Nanobody substitutions against a Pontibacter nucleotidyltransferase

The target is a nucleotidyltransferase from Pontibacter, possibly a single domain of it: MKAIFNDIVIAESERTVKVGGNHYFPSNEVNHQYLEESRTHTTQEGMGEASFYHVKVNGEVKLDAAWTYPNPEKKAEEVRSYIAFTDAVELKD

The starting nanobody, numbered sequentially along its chain: QVQLQESGGGLVQPGGSLRLSCAASGSFLSIHIMGWYRQDPGKGRELVALILSDGRTDYAGSVKGRFTISRDNAKNTVYLEMSSLKPEDTAVYYCNALALTRDGLFGNFWGQGTQVTVSS

Here is the predicted structure of the unmutated complex.
């Protein structure tokens, strides 16, 4: 599976995990040069705190277009530190 | 589940204006991101604009300066005010939302679409 933004493949993995309808990419299979830390954090009971990233490629930025659970609770343990994307980022097999 | 209902599409002349609305309903805890995508026949779906719950926005370069996205968090409604419309803005416009569902999971939800036609 590939994640694509502004014509650039920003993540590619054969080991994505699908939770709640979202594909979570292993962190080491995401190109972090295209991720900028956001101040946005959300807390969900059972999942823990999600930390957001802005996606930035060649001067194009989409705010809060990715998230991760660096310290997950039980429901998100399977995707600890994995990266999921909003629909602002195109997913292709 | 989250349902998104678009309205406000129609036929306009080049240079005209339209206002799209999309109301979210159903079972959710909160909606972090709302936005608009558009799709021409035979083409992929293109992001038009997004708005976060704190009011920060993103726009496609092709609509920047002509379109304005806004949201009413109390009504869970997003608006797209379109001005200086061009024939190339003709598309089906889809509402999209990133919502926190009652299961504590994020989900991406789509509306059914509303047609915008700019006659030439």
């Amino acid at each position: 599976m590939k994640a694509i933004f502004n014509d650039i493949v920003i993540a590619e993995s054969e080991r994505t995990v699908k939770v709640g309808g979202n594909h979570y990419f292993p962190s080491n299979e995401v190109n972090h040069q295209y991720l900028e830390e956001s101040r946005t954090h959300t807390t969900q009971e059972g999942m823990g705190e999600a930390s957001f990233y802005h996606v930035k490629v060649n001067g194009e930025v989409k705010l809060d277009a990715a998230w991760t659970y660096p310290n997950p609770e039980k429901k998100a343990e399977e995707v600890r530190s994995y990266i999921a994307f909003t629909d602002a980022v195109e997913l292709k097999d | 589940q989250v349902q998104l209902q678009e309205s406000g599409g129609g036929l306009v002349q080049p240079g005209g204006s339209l206002r799209l609305s999309c109301a979210a309903s159903g079972s959710f805890l909160s909606i972090h991101i709302m936005g608009w995508y558009r799709q021409d026949p035979g083409k992929g779906r293109e992001l038009v604009a997004l708005i976060l719950s704190d009011g920060r926005t993103d726009y496609a370069g092709s609509v920047k300066g002509r379109f304005t996205i806004s949201r009413d968090n109390a009504k869970n409604t997003v608006y797209l005010e379109m001005s200086s419309l061009k024939p190339e803005d003709t598309a089906v416009y889809y509402c999209n939302a990133l919502a926190l569902t009652r299961d504590g999971l994020f989900g991406n939800f789509w509306g059914q679409g509303t047609q915008v036609t700019v006659s030439s």

All structures and binding outcomes here are computed predictions, not measurements.

1. What happens when G107L puts a leucine into the binder's CDR3? The candidate scores below the starting design. Gly107 only grazes the target's Asn22, and with leucine there the nanobody cannot be placed reliably. A branched, oily side chain may sit poorly beside this polar residue, though that is only an inference.

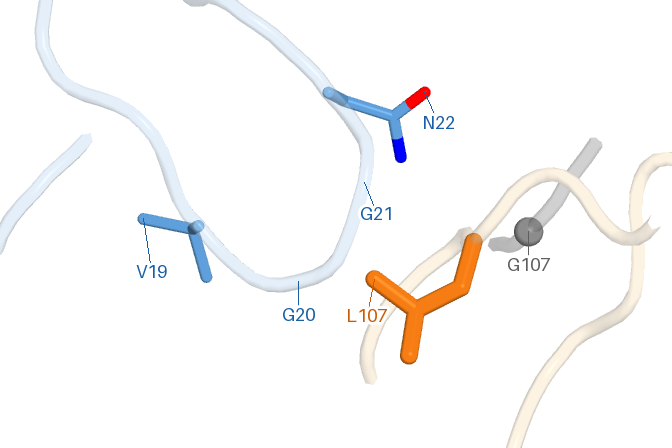
G107L is shown near the target's Gly20, Gly21 and Asn22, with the old side chain gray, the new one orange and target residues blue. Throughout, dashed lines are the polar contacts of just the one model drawn; the text goes by what most predictions agree on, which may be fewer bonds.

2. How does CDR1 respond to I33G? Computed binding goes down sharply. The binder's Ile33 rests against the target's Asp64, and the glycine version has no dependable binding mode. Glycine removes the side chain and frees the backbone, so the cost may include both lost packing and a looser loop.

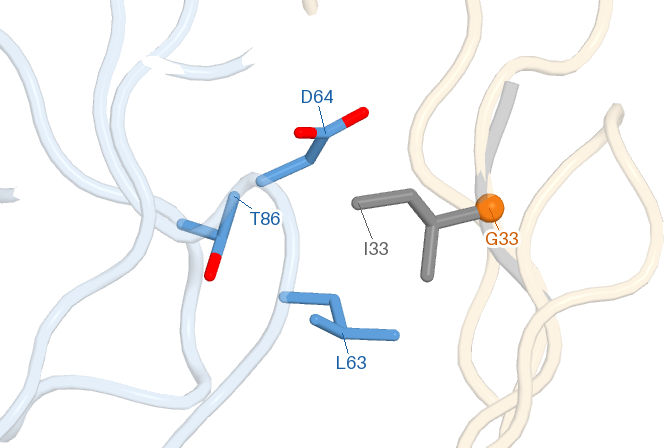
I33G, laid onto the earlier design's pose, appears with the target's Leu63, Asp64 and Thr86.

3. What does D58M/Y59D do in CDR2? The pair is predicted to destabilize the complex greatly. The binder's Asp58 lies against the target's Lys62 and Leu63 and hydrogen-bonds to the Leu63 backbone, while its Tyr59 just brushes Lys62. The candidate's position on the target is uncertain. Methionine lacks aspartate's charge and strong hydrogen-bond acceptors, a plausible cause, but the simultaneous loss of tyrosine could also matter.

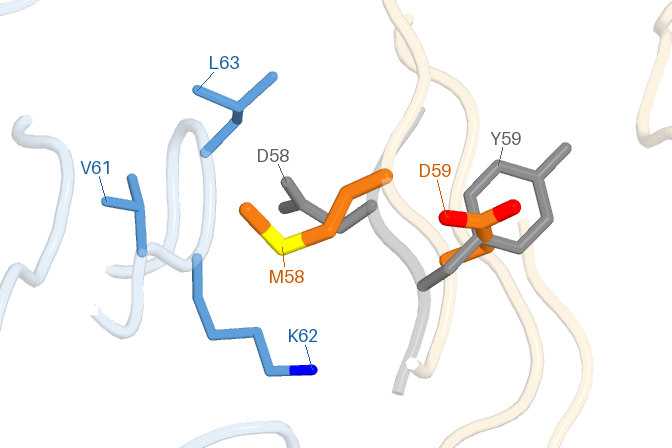
D58M/Y59D is drawn beside the target's Val61, Lys62 and Leu63.

4. And R56K/D58L, in the same loop? This candidate scores far below the working design, which is still the starting sequence. The binder's Arg56 hydrogen-bonds to the target's Thr40 and leans on Leu63, despite the nearby positive charge of Arg39. Lysine keeps that charge with fewer hydrogen-bonding options, and leucine makes position 58 nonpolar. No clear arrangement emerges, and the two effects cannot be separated.

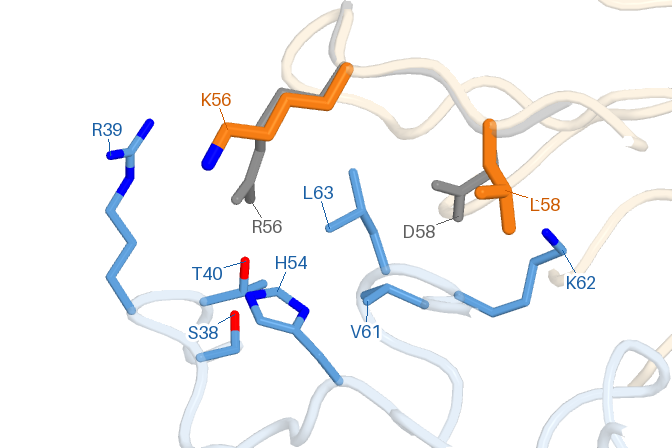
R56K/D58L is overlaid on the earlier design's pose, near the target's Arg39, Thr40, Lys62 and Leu63.

5. Where does L105S/N108G leave CDR3? Computed binding goes down a long way. In the working design, Leu105 covers the target's Gly20 and Met47, and Asn108 meets the target's Asp87. Both replacements are smaller, and the model no longer settles on a placement. Lost contact surface is a reasonable explanation, at either position or both.

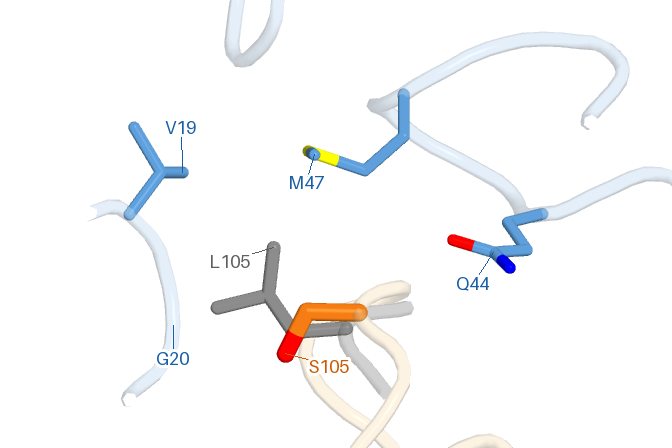
L105S is shown with the target's Val19, Gly20, Gln44 and Met47.

6. What comes of L98F/G107E, also in CDR3? The pair is predicted to stabilize the complex greatly, and it becomes the working design. The binder's Leu98 touched the target's Trp67, whereas Phe98 reaches Phe52 and Thr86 as well. Glu107 hydrogen-bonds to the backbone of the target's Gly21, something leucine's side chain could not do. The binder's Phe106 also gains contact with Ala50, and its Asn108 a hydrogen bond to Asp87. Wider aromatic packing and new polar bonds may both contribute.

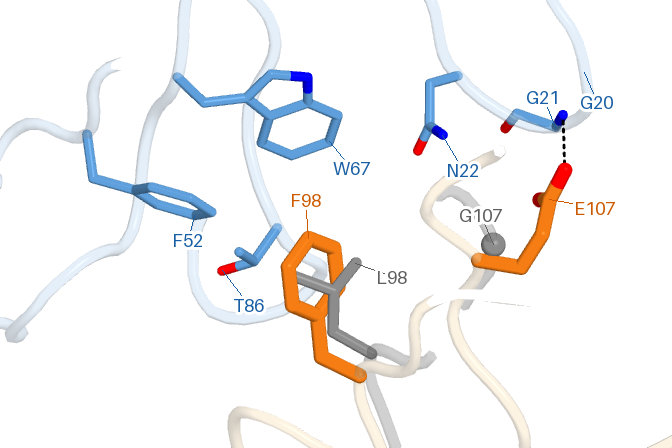
L98F/G107E is displayed among the target's Gly21, Asn22, Phe52, Trp67 and Thr86.

7. Does it matter if L105I exchanges one isomer for another? Computed binding hardly moves, and Leu105 stays. The binder's leucine sits against the target's Met47, while isoleucine only skims Met47 and Gly20. Similar size and hydrophobicity apparently make up for the lighter touch.

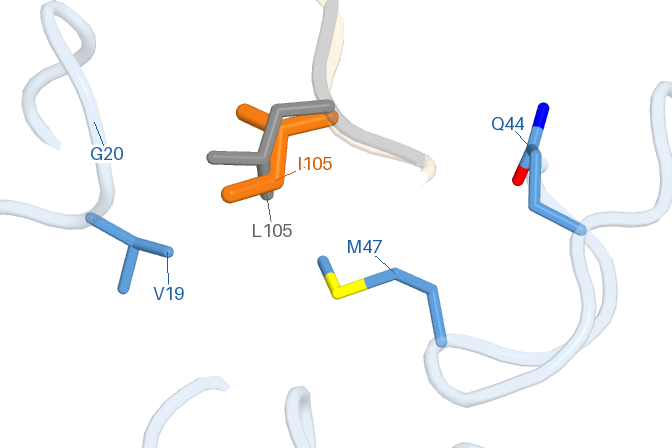
L105I appears next to the target's Val19, Gly20 and Met47.

8. What is the effect of F106M, one position along? The candidate scores far below the working design. The binder's Phe106 nestles among the target's Thr42, Gln44, Ala50, Phe52 and Trp67, and its backbone hydrogen-bonds to Asn22. With methionine, the complex cannot be modelled with confidence. Since this substitution stands alone, it suggests that hydrophobicity is not enough and that the site favors a flat, rigid ring.

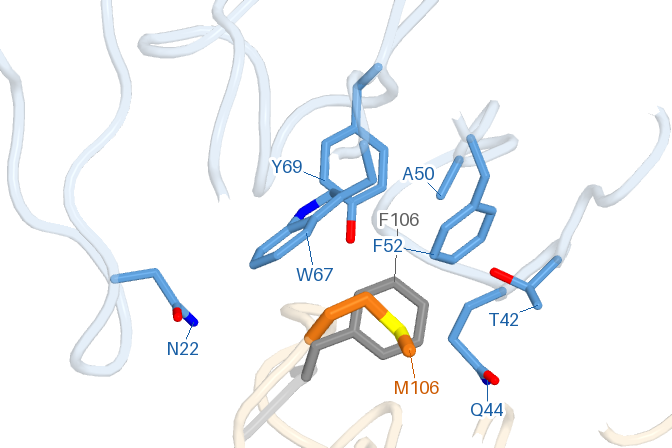
F106M is drawn with the target's Asn22, Thr42, Phe52 and Trp67.

9. How does N96T/F106A fare in CDR3? It is predicted to destabilize the complex severely, and its docking is unresolved. The binder's Asn96 has only a glancing contact with the target's Asp87, whereas alanine at 106 gives up the whole ring that lay against the target's Phe52 and Trp67. The ring is the likelier cause, given the methionine result, although the threonine's share is unknown.

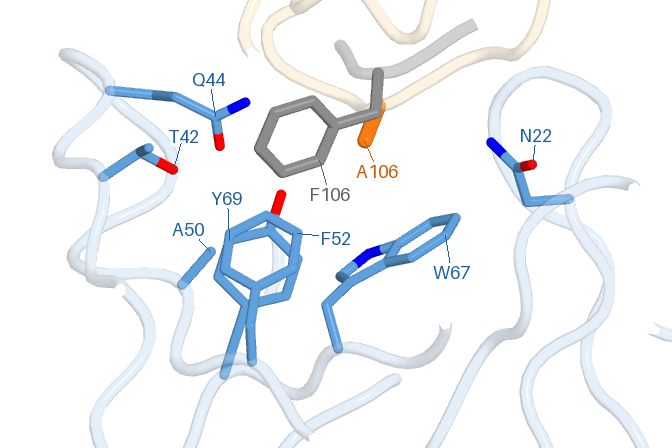
F106A is shown facing the target's Thr42, Ala50, Phe52 and Trp67.

10. What if G104L/L105F enlarges two neighboring CDR3 residues? Computed binding goes down. The binder's Gly104 made a backbone hydrogen bond to the target's Gln44, and Leu104 instead rests on Glu45. Phe105 keeps the target's Met47 and adds Val19 and Gly20. Elsewhere, the binder's Glu107 loses its bond to Gly21, its Arg56 trades Leu63 for Arg39, and its His32 picks up Thr40. The lost hydrogen bonds may outweigh the added packing, but neither substitution can be singled out.

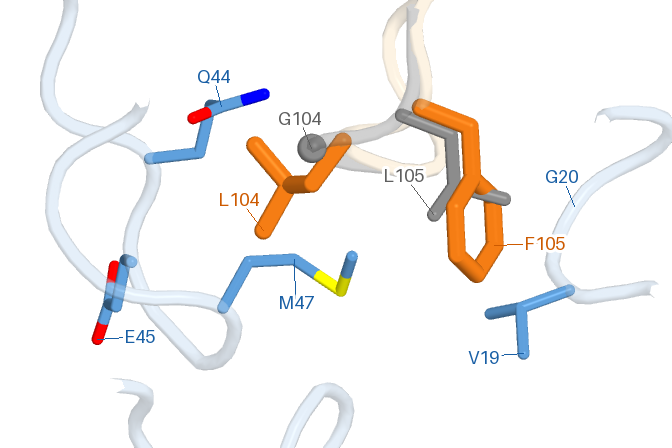
G104L/L105F is pictured against the target's Val19, Gly20, Gln44, Glu45 and Met47.

11. What about L105W on its own? It scores above the working design and is carried forward. Where leucine met the target's Met47, the binder's Trp105 also spreads over Val19, Gly20, Tyr24, Ala76 and Val79. The broad indole ring seems to cover a largely hydrophobic patch that the smaller side chains could not span. The gain comes even though the binder's Phe106 leaves Ala50 and its Glu107 loses the Gly21 hydrogen bond.

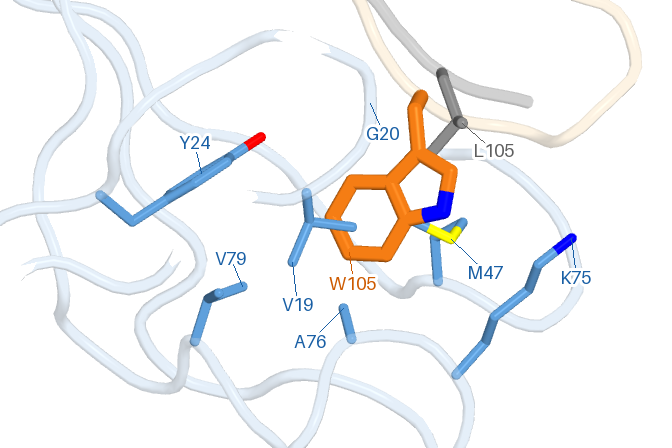
L105W is surrounded by the target's Val19, Tyr24, Met47, Ala76 and Val79.

12. Which way does F98L/N108K move the prediction? Computed binding goes up, and both CDR3 substitutions enter the working design. The binder's restored Leu98 keeps the target's Phe52 and Trp67 but lets go of Thr86. Asn108 engaged the target's Asp87, whereas Lys108 forms a salt bridge with it, lies along Thr86, and hydrogen-bonds to Asn22 and the Phe85 backbone. The binder's Asn96 also bonds to Asp87. A long, positive side chain suits this acidic spot and probably helps, though it is not tested alone.

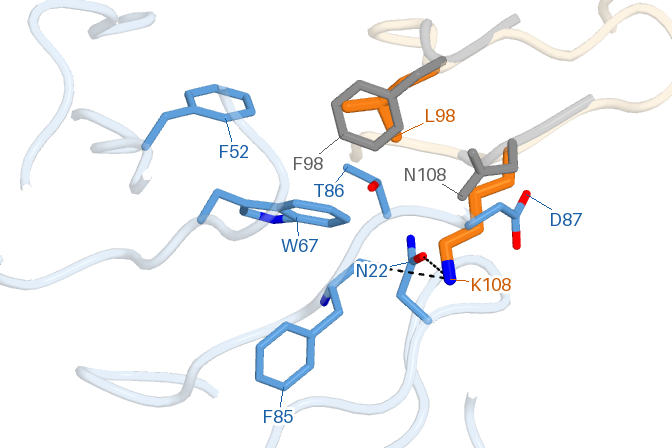
F98L/N108K is shown with the target's Asn22, Phe52, Trp67, Phe85, Thr86 and Asp87.

13. How does R56Y/F106N, spanning CDR2 and CDR3, compare? It scores far below the working design and yields no trustworthy arrangement. Tyrosine removes the binder's positive charge beside the target's Arg39, but also the arginine that bonds to Thr40. At binder position 106, a small polar amide replaces the ring lying on the target's Thr42, Phe52 and Trp67. That mismatch fits the earlier losses there, without clearing the tyrosine.

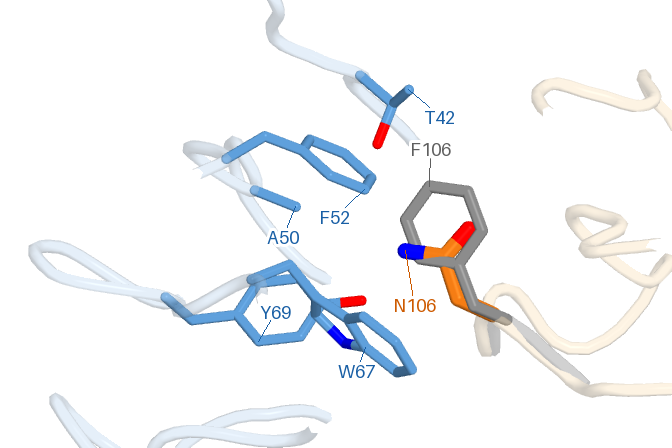
F106N appears near the target's Thr42, Phe52 and Trp67.

14. What follows when L52K brings a charge into CDR2? It is predicted to destabilize the complex. Like leucine, the binder's Lys52 lies against the target's Leu63 and Asp64, and it adds a hydrogen bond to the Leu63 backbone. The binder's Arg56 also gains a salt bridge with Asp64. However, its His32 and Ile33 both lose their hold on Asp64, including the histidine's hydrogen bond. The new CDR2 interactions seem to come at the expense of more useful ones in CDR1.

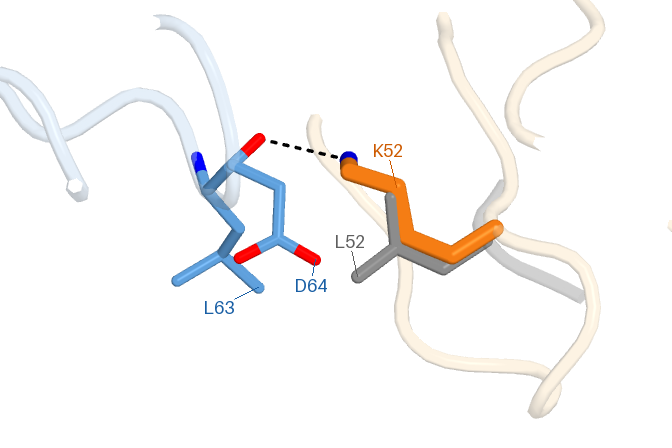
L52K is drawn beside the target's Leu63 and Asp64.

15. What does G104L do by itself, now next to Trp105? The candidate scores about level with the working design, so glycine remains. The binder's Gly104 lightly touches the target's Gln44, Met47 and Tyr69, while Leu104 presses on Met47 and Lys75. The binder's Asp103 loses its backbone hydrogen bond to Lys75, and its Leu100 replaces Leu29 against Gln44. Gains and losses appear to cancel.

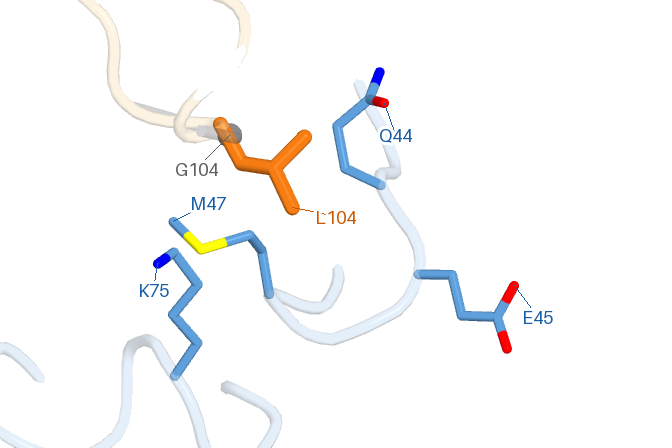
G104L is displayed with the target's Gln44, Met47 and Lys75.

16. And what is the result of R56Y/F106L? Computed binding goes down steeply. The binder's Tyr56 keeps the target's Leu63 but gives up Arg39 and the Thr40 hydrogen bond. Leu106 retains the backbone bond to the target's Asn22 and still meets Phe52 and Trp67, yet misses Thr42. The binder's Asp58 slips off Leu63 and forms a salt bridge with Lys62, while its His32 reaches Thr40. A less complete fit at 106 and the missing arginine could each be responsible.

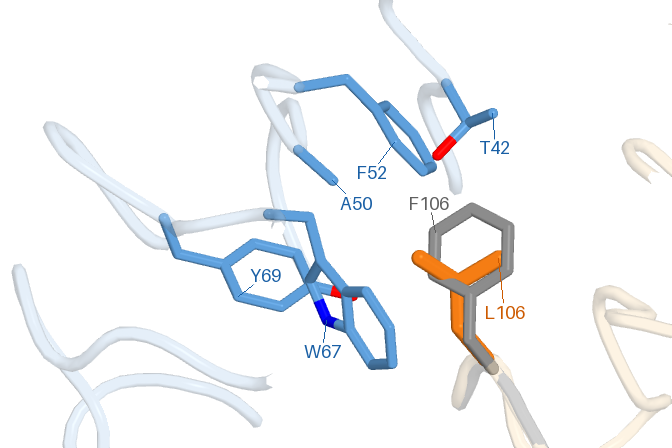
F106L is shown among the target's Thr42, Ala50, Phe52 and Trp67.

The best design overall is candidate 12, which scores far above the start and has a confidently modelled interface. It carries L105W/G107E/N108K, with position 98 back at leucine: QVQLQESGGGLVQPGGSLRLSCAASGSFLSIHIMGWYRQDPGKGRELVALILSDGRTDYAGSVKGRFTISRDNAKNTVYLEMSSLKPEDTAVYYCNALALTRDGWFEKFWGQGTQVTVSS

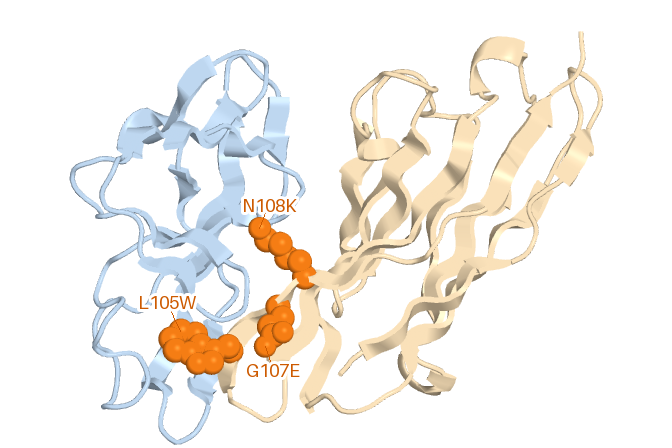
The whole final complex has the target in pale blue, the binder in pale orange and the side chains that differ from the start as orange spheres.

What, then, does this target want from a binder? The predictions favor a CDR3 that pairs aromatic packing with polar contacts. They prefer phenylalanine at 106, against the target's Thr42, Phe52 and Trp67, and tryptophan at 105, across Val19, Tyr24, Met47, Ala76 and Val79. Leucine suffices at 98. Lysine at 108 suits the target's Asp87, which the binder's Asn96 and framework residues Tyr37 and Trp110 also engage. Glutamate at 107 belongs to the best designs, but its separate value is uncertain, since its Gly21 bond does not persist.

In the other loops, the predictions favor keeping the binder's His32, Ile33 and Leu52 around the target's Asp64. They also favor retaining its Arg56 and Asp58 as polar partners for Thr40 and the Leu63 backbone, although these two were only changed alongside other residues. They argue against nonaromatic residues at 106, glycine at 33, leucine at 107 and lysine at 52, and they show no benefit from leucine at 104.